Antibody Fv design against the phage gp6-like head-tail connector protein

The target was the phage gp6-like head-tail connector protein, modeled with this sequence: MIKVLIATSEELCKDVLRVDELVDTPLIRSAMLYAVAYLFEHREEANHHDLKETLYHLLGGLRKEVF

The starting Fv, numbered sequentially along each chain, was: VH: QVQLVQSGAEVKKPGSSVKVSCKASGGDFDLQYIGWVRQAPGQGLEWVGSVYPLLGWTNYARKFQGRVTITADKSSNIAYMELTSLRFEDTAVYYCARLKLYFPSSGSHHFSYAMDVWGQGTTVTVSS VL: QSALTQPPSASGSPGQSVTISCTGTYNDIKYNGGVSWYQQHAGKVPKLMIFEDSKRPSGVPDRFSGSKSGNTASLTVSGLQAEDEADYYCSSYNPATLYMVFGGGTKLTVL

In silico complex, binder last:
């Protein structure tokens, strides 16, 4: 269970940032801490819309441009 | 319900080290984001640093960088804070506390942490 | 050195209201997920009174209220009682750095 939460959190952060690998920074750690906690409390939900929106707002300055 | 119980008071000489323990009970320790705060006699609260036991991630206030090590032992549910090269001004009560995450309200994307559970404090006295 | 500025003292008579200010930077106060407030009686551990600027944990009476305007957060204690005499600290969390910061504390005296 917890290992799945970590892996899911990593993939969500990578998806939000549009990167293949996460760089270990305080901001990325903050995003991971939030994502793990969110998924633990909401593990029965079908989607992660609110989580992704919070991650977009937190990480928005680092997000790689697409288009 | 999470409870935090700290080790007993310590008297140390300048230049030595101290290691304070913080045993958590209740809840899932791996997911308990633990912060350390100190308070010198007659002074305010001062951030020392934190540990997230699940990932072993630590963060230290700039003032303590190089002298503090914060760890977590997931098998015993104990967090530790070690401060080295002690000085007289390190005399303080050292608290551990749980950093509780508060999820944003609908329509907001800002989250916060607050310290909702505190250990009883550990008095460290640095005296020659 | 505190990152957040509070008055060193405040006072009021029983039944009155007292407001304690907490001023910081834009990022510490205005643009973050919320300020928290802690009450500390002499010789006791701090107790969380307010989180997310204005919310109360279970068991904290509604005469304790918090607000935020610009780069200043405020704690108001209405219907002041003798047991409210304590030190009060504001705090905020910076998600970009993972640091908690505290105000210098305010000693509230009930006259």
């Amino acid at each position: 269970m917890i290992k799945v939460l970590i892996a899911t959190s990593e993939e969500l952060c990578k998806d939000v940032l549009r990167v293949d690998e996460l760089v270990d920074t305080p901001l990325i750690r903050s995003a991971m801490l939030y994502a793990v906690a969110y998924l633990f409390e909401h593990r029965e939900e079908a989607n992660h819309h609110d989580l992704k929106e919070t991650l977009y707002h937190l990480l928005g300055g680092l997000r790689k441009e697409v288009f | 319900q999470v409870q935090l119980v700290q080790s007993g008071a310590e008297v140390k000489k300048p230049g030595s080290s101290v290691k304070v323990s913080c045993k958590a009970s209740g809840g899932d320790f791996d997911l308990q984001y633990i912060g350390w705060v100190r308070q010198a006699p007659g002074q305010g609260l001062e951030w020392v640093g934190s540990v997230y036991p699940l990932l072993g991630w630590t963060n230290y206030a700039r003032k303590f960088q190089g002298r503090v090590t914060i760890t977590a032992d997931k098998s015993s549910n104990i967090a530790y804070m070690e401060l080295t090269s002690l000085r007289f001004e390190d005399t303080a009560v050292y608290y551990c506390a749980r950093l509780k995450l508060y999820f944003p309200s609908s329509g907001s994307h800002h989250f916060s942490y607050a310290m909702d559970v505190w250990g009883q404090g550990t008095t460290v006295t640095v005296s020659s | 050195q505190s990152a957040l500025t509070q008055p060193p003292s405040a006072s009021g008579s029983p039944g009155q209201s007292v407001t304690i200010s907490c001023t910081g930077t834009y990022n510490d106060i205005k643009y973050n997920g919320g300020v928290s407030w802690y009450q500390q009686h002499a010789g006791k551990v701090p107790k969380l009174m307010i989180f997310e600027d204005s919310k109360r944990p279970s068991g904290v009476p509604d005469r304790f209220s918090g607000s935020k305007s610009g780069n200043t957060a405020s704690l108001t204690v209405s219907g002041l009682q003798a047991e409210d005499e304590a030190d009060y600290y504001c705090s905020s969390y910076n998600p970009a750095t993972l640091y908690m910061v505290f105000g210098g504390g305010t000693k509230l005296t009930v006259l």

All structures were computed, and the binding outcomes drawn from them are predictions, not measurements.

Round 1 changed VH Y to F at position 33 and Y to V at position 52. Both tyrosines had rested against target L33. The predicted interface was far worse than that of the starting design, which remained the reference. The model could not place the variant reliably. Removing a hydroxyl and a ring may have spoiled the fit around target L33, but their effects could not be separated.

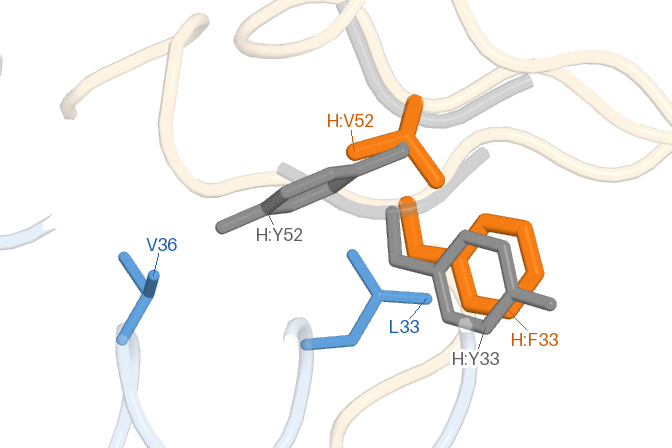
VH Y to F at position 33 and Y to V at position 52, with old side chains gray, new ones orange, and target L33 and V36 blue. Dashes in these pictures mark polar contacts in a single prediction; a bond that most other predictions lack is treated as absent in the text.

Round 2 changed VH P to V at position 104, where proline had touched target Y34. This sequence was predicted to bind more loosely. Valine made no stable contact, VH H109 lost its hydrogen bond to target H57, and VH F111 left target T54. Proline's rigidity probably helped shape CDR-H3.

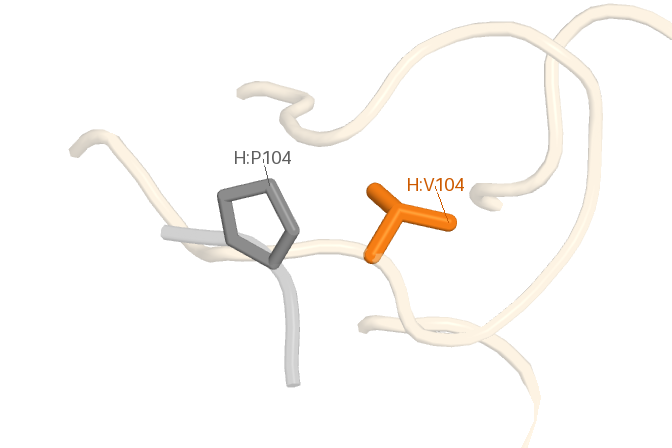
VH P to V at position 104, with the old binder overlaid on the new pose.

Round 3 combined VH L to D at position 31 with VH Y to F at position 33. The old residues had contacted target F40 and L33, respectively. The computed effect on binding was strongly unfavorable, and no dependable pose emerged. A carboxylate beside a phenyl ring could be costly, although the missing hydroxyl, shared with round 1, was also a candidate.

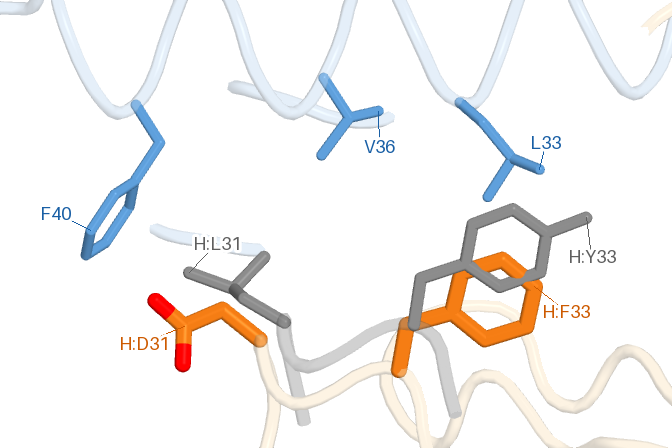
VH L to D at position 31 and Y to F at position 33, with target L33, V36 and F40.

Round 4 changed VH Y to N at position 33 and F to L at position 111. The tyrosine had met target L33, and the phenylalanine target Y34, T54 and L58. The variant showed greatly reduced predicted binding. Asparagine only grazed L33 and leucine kept only Y34, suggesting that the smaller side chains left this surface poorly covered.

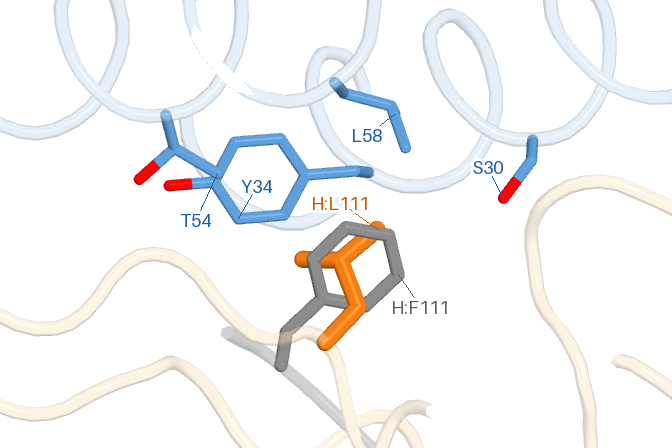
VH F to L at position 111, with target S30, Y34, T54 and L58.

Round 5 paired VH F to K at position 111 with VL T to Y at position 97. The phenylalanine had bridged target Y34, T54 and L58, while the threonine had skimmed target P26. Modeling suggested much looser binding and gave no trustworthy complex. Burying lysine's charge in a largely nonpolar patch was a plausible cause, though the bulky tyrosine may have contributed.

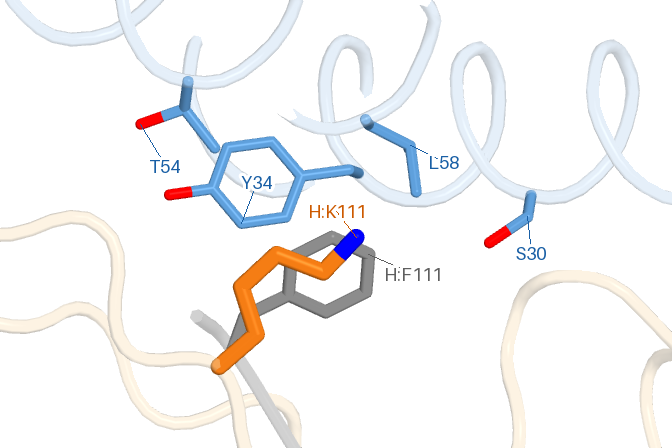
VH F to K at position 111, with target S30, Y34, T54 and L58.

Round 6 changed VH Y to F at position 52, W to F at position 57 and F to S at position 103, plus VL P to E at position 95. In that order, the old residues had touched target L33; R29 and M32; Y34, A37, Y38, E41 and H42; and S30 and L58. According to the model, binding likely fell sharply. The pose was uncertain, so lost aromatic packing was only a possible explanation.

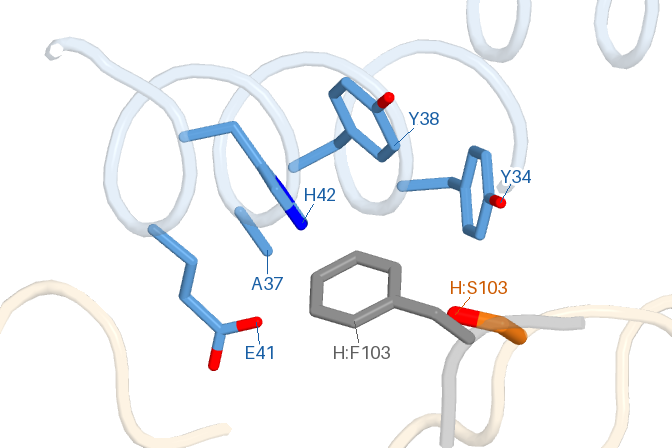
VH F to S at position 103, with target Y34, A37, Y38, E41 and H42.

Round 7 changed VL P to L at position 95, in CDR-L3. Proline had touched target L58 and made a backbone hydrogen bond to target S30. The predicted interface was better, and this design became the reference. Leucine kept both interactions and also packed against S30, while VH H109 reached target T54 and VL L98 reached target R29. A longer nonpolar side chain or a freer backbone may have improved the fit.

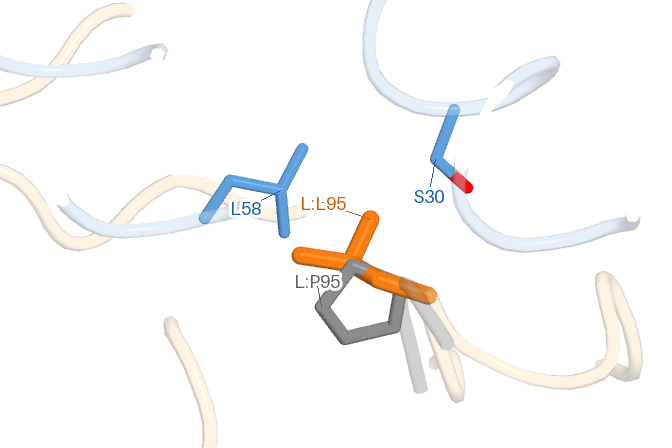
VL P to L at position 95, with target S30 and L58.

Round 8 changed VH L to A at position 31, P to R at position 104, H to R at position 109 and Y to L at position 113. On the target, the leucine had contacted F40, the proline Y34, and the histidine E53, T54 and H57, while the tyrosine had brushed L33 and Y34. The sequence was predicted to bind far more loosely. VH R104 formed a salt bridge with target E53, but VH R109 scarcely reached target H57, and VH T58 lost its backbone hydrogen bond to target R29. The losses apparently outweighed the new ion pair.

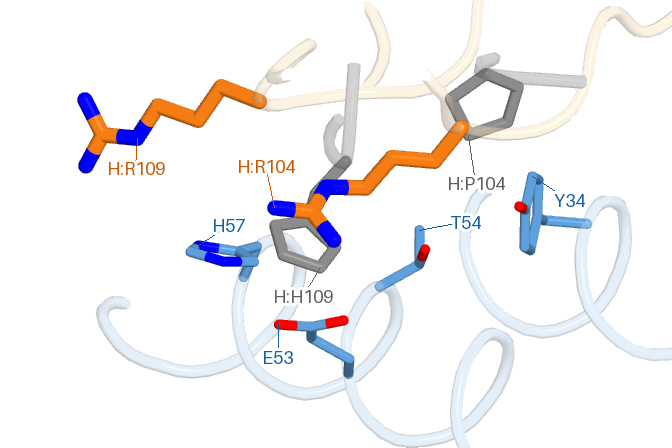
VH P to R at position 104 and H to R at position 109, with target Y34, E53, T54 and H57.

Round 9 paired VH Y to I at position 52 with VL A to S at position 96. The tyrosine had lain against target L33, and the alanine had lightly touched target P26 and L27. The predicted effect was unfavorable for binding. Both replacements kept those contacts, and although VH H109 left target T54, the contacts offered no clear explanation.

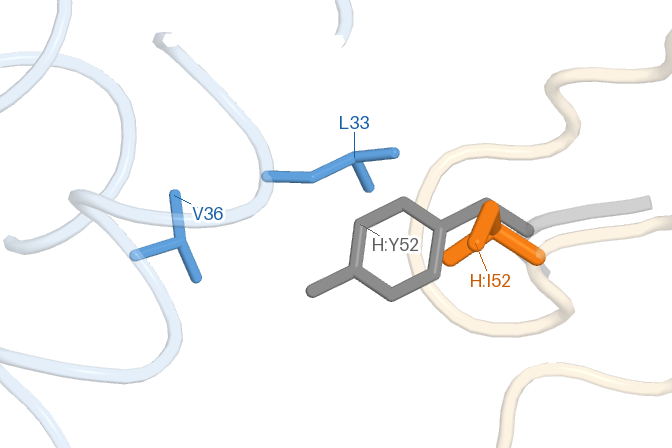
VH Y to I at position 52, with target L33 and V36.

Round 10 combined VH L to R at position 31 with VL Y to V at position 31. The leucine had touched target F40, and the tyrosine had no stable partner. The variant showed essentially unchanged predicted binding, and the reference was kept. Arginine still met F40, perhaps because its aliphatic stem could stand in for leucine. VL L95 stopped packing against target S30, suggesting that this contact was dispensable.

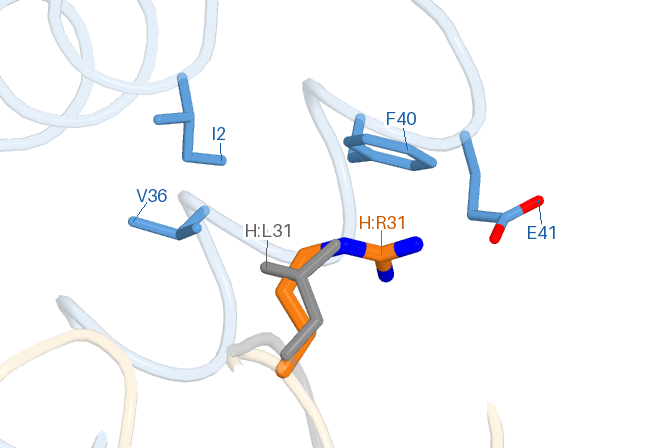
VH L to R at position 31, with target I2, V36, F40 and E41.

Round 11 changed VH L to P at position 101 and H to Y at position 109. The leucine had contacted target Y34, and the histidine target E53, T54 and H57. The modeled complex pointed to much looser binding. Proline met target A37 instead, tyrosine found no lasting contact, and VL L95 left target L58. Either substitution could have distorted CDR-H3.

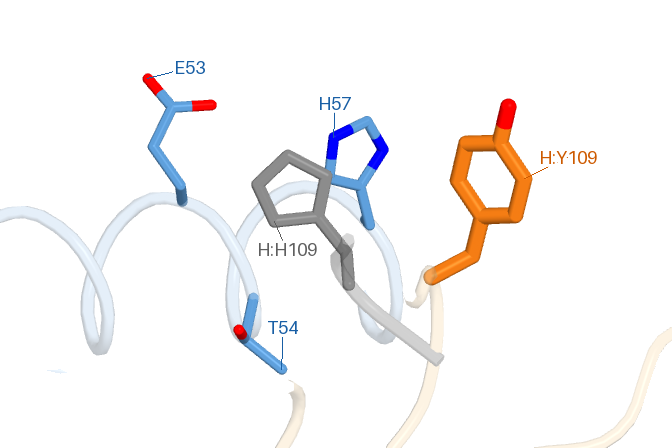
VH H to Y at position 109, with target E53, T54 and H57.

Round 12 changed VH D to I at position 28 and L to F at position 55. The aspartate had made no stable contact, and the leucine had touched target I6. By the model's account, the pair likely enhanced binding, and both joined the reference. Isoleucine settled against target F40, while phenylalanine spanned target I6, M32 and V36. Greater hydrophobic coverage was the probable reason, though neither substitution was tested alone.

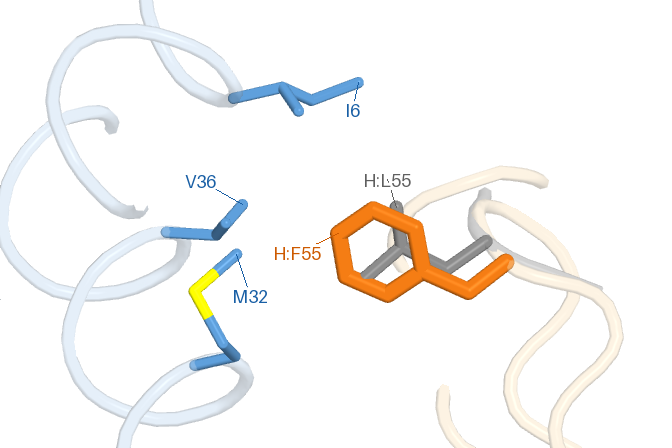
VH L to F at position 55, with target I6, M32 and V36.

Round 13 changed VH F to P at position 103, where the ring had lain along target Y34, A37, Y38, E41 and H42. The computed interface was far worse than the reference's. Proline retained only Y34, and CDR-H2 lost contacts with target R29, M32 and V36. Like serine in round 6, proline was probably too small to cover this helix face.

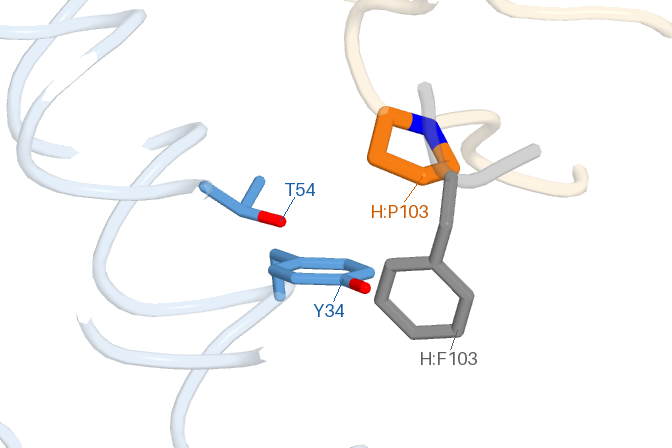
VH F to P at position 103, with target Y34 and T54 and the old binder overlaid on the new pose.

Round 14 changed VH Y to Q at position 52, where tyrosine had rested on target L33. This sequence was expected to bind much more loosely. Glutamine still touched L33, but the binder shifted, with VH F55 leaving target V36 and VH W57 leaving target M32 and L33. The tyrosine may have braced its CDR-H2 neighbors, consistent with the losses in every round that replaced it.

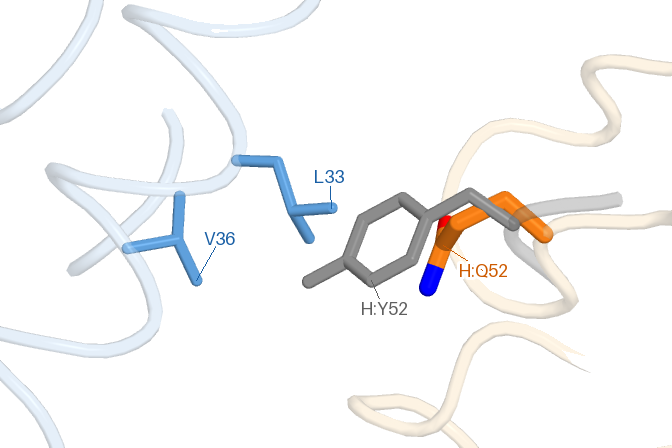
VH Y to Q at position 52, with target L33 and V36.

Round 15 changed VH Q to L at position 32, along with VL K to R at position 30, V to S at position 35 and M to W at position 100. None of the old residues had consistently touched the target. The predicted effect was favorable for binding, and all were kept. VL R30 hydrogen-bonded to the backbone of target H57 and lay against H57 and L58. VL Y31 reached target L27 and L58, and VL A96 formed a main-chain hydrogen bond with L27, although VH F55 left target V36 and VH W57 left target L33. Closer VL engagement probably explained the gain. Arginine was the only new residue in steady contact, but the others may have helped indirectly.

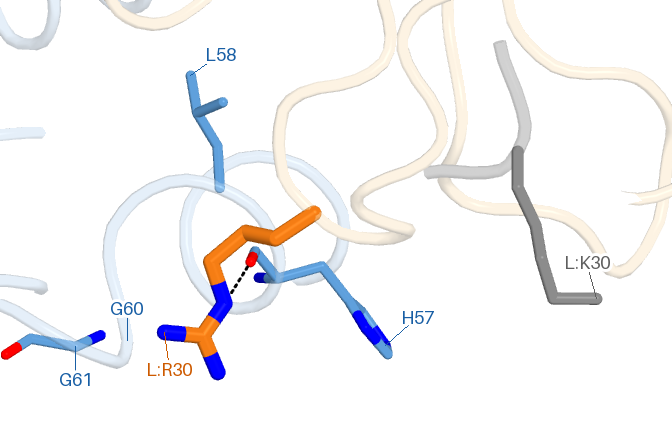
VL K to R at position 30, with target H57, L58, G60 and G61 and the old binder overlaid on the new pose.

The best design carried the substitutions from rounds 7, 12 and 15, had a confidently modeled interface, and was predicted to bind far better than the start: VH: QVQLVQSGAEVKKPGSSVKVSCKASGGIFDLLYIGWVRQAPGQGLEWVGSVYPLFGWTNYARKFQGRVTITADKSSNIAYMELTSLRFEDTAVYYCARLKLYFPSSGSHHFSYAMDVWGQGTTVTVSS VL: QSALTQPPSASGSPGQSVTISCTGTYNDIRYNGGSSWYQQHAGKVPKLMIFEDSKRPSGVPDRFSGSKSGNTASLTVSGLQAEDEADYYCSSYNLATLYWVFGGGTKLTVL

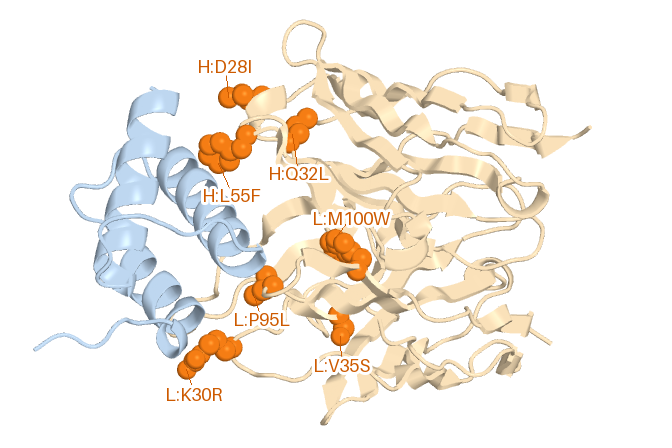
The whole final complex, with the target pale blue, the binder pale orange, and side chains that differ from the start as orange spheres.

Overall, the predictions favored broad aromatic and nonpolar coverage of the target's helices. Single substitutions supported tyrosine at VH 52 against target L33, phenylalanine at VH 103 along target Y34 to E41, proline at VH 104, and leucine at VL 95 beside target S30 and L58. Combined substitutions argued less directly for keeping VH Y33 on target L33, VH F111 across target Y34, T54 and L58, and VH H109 near target E53 and H57.

Around that core, the favored design placed isoleucine at VH 28 by target F40, phenylalanine at VH 55 by target I6 and M32, and arginine at VL 30 by the backbone of target H57. VH 31 appeared to tolerate a long side chain other than leucine. The predictions argued against shrinking the central aromatics, putting charge into the nonpolar core, or giving up CDR-H3 shape for a salt bridge.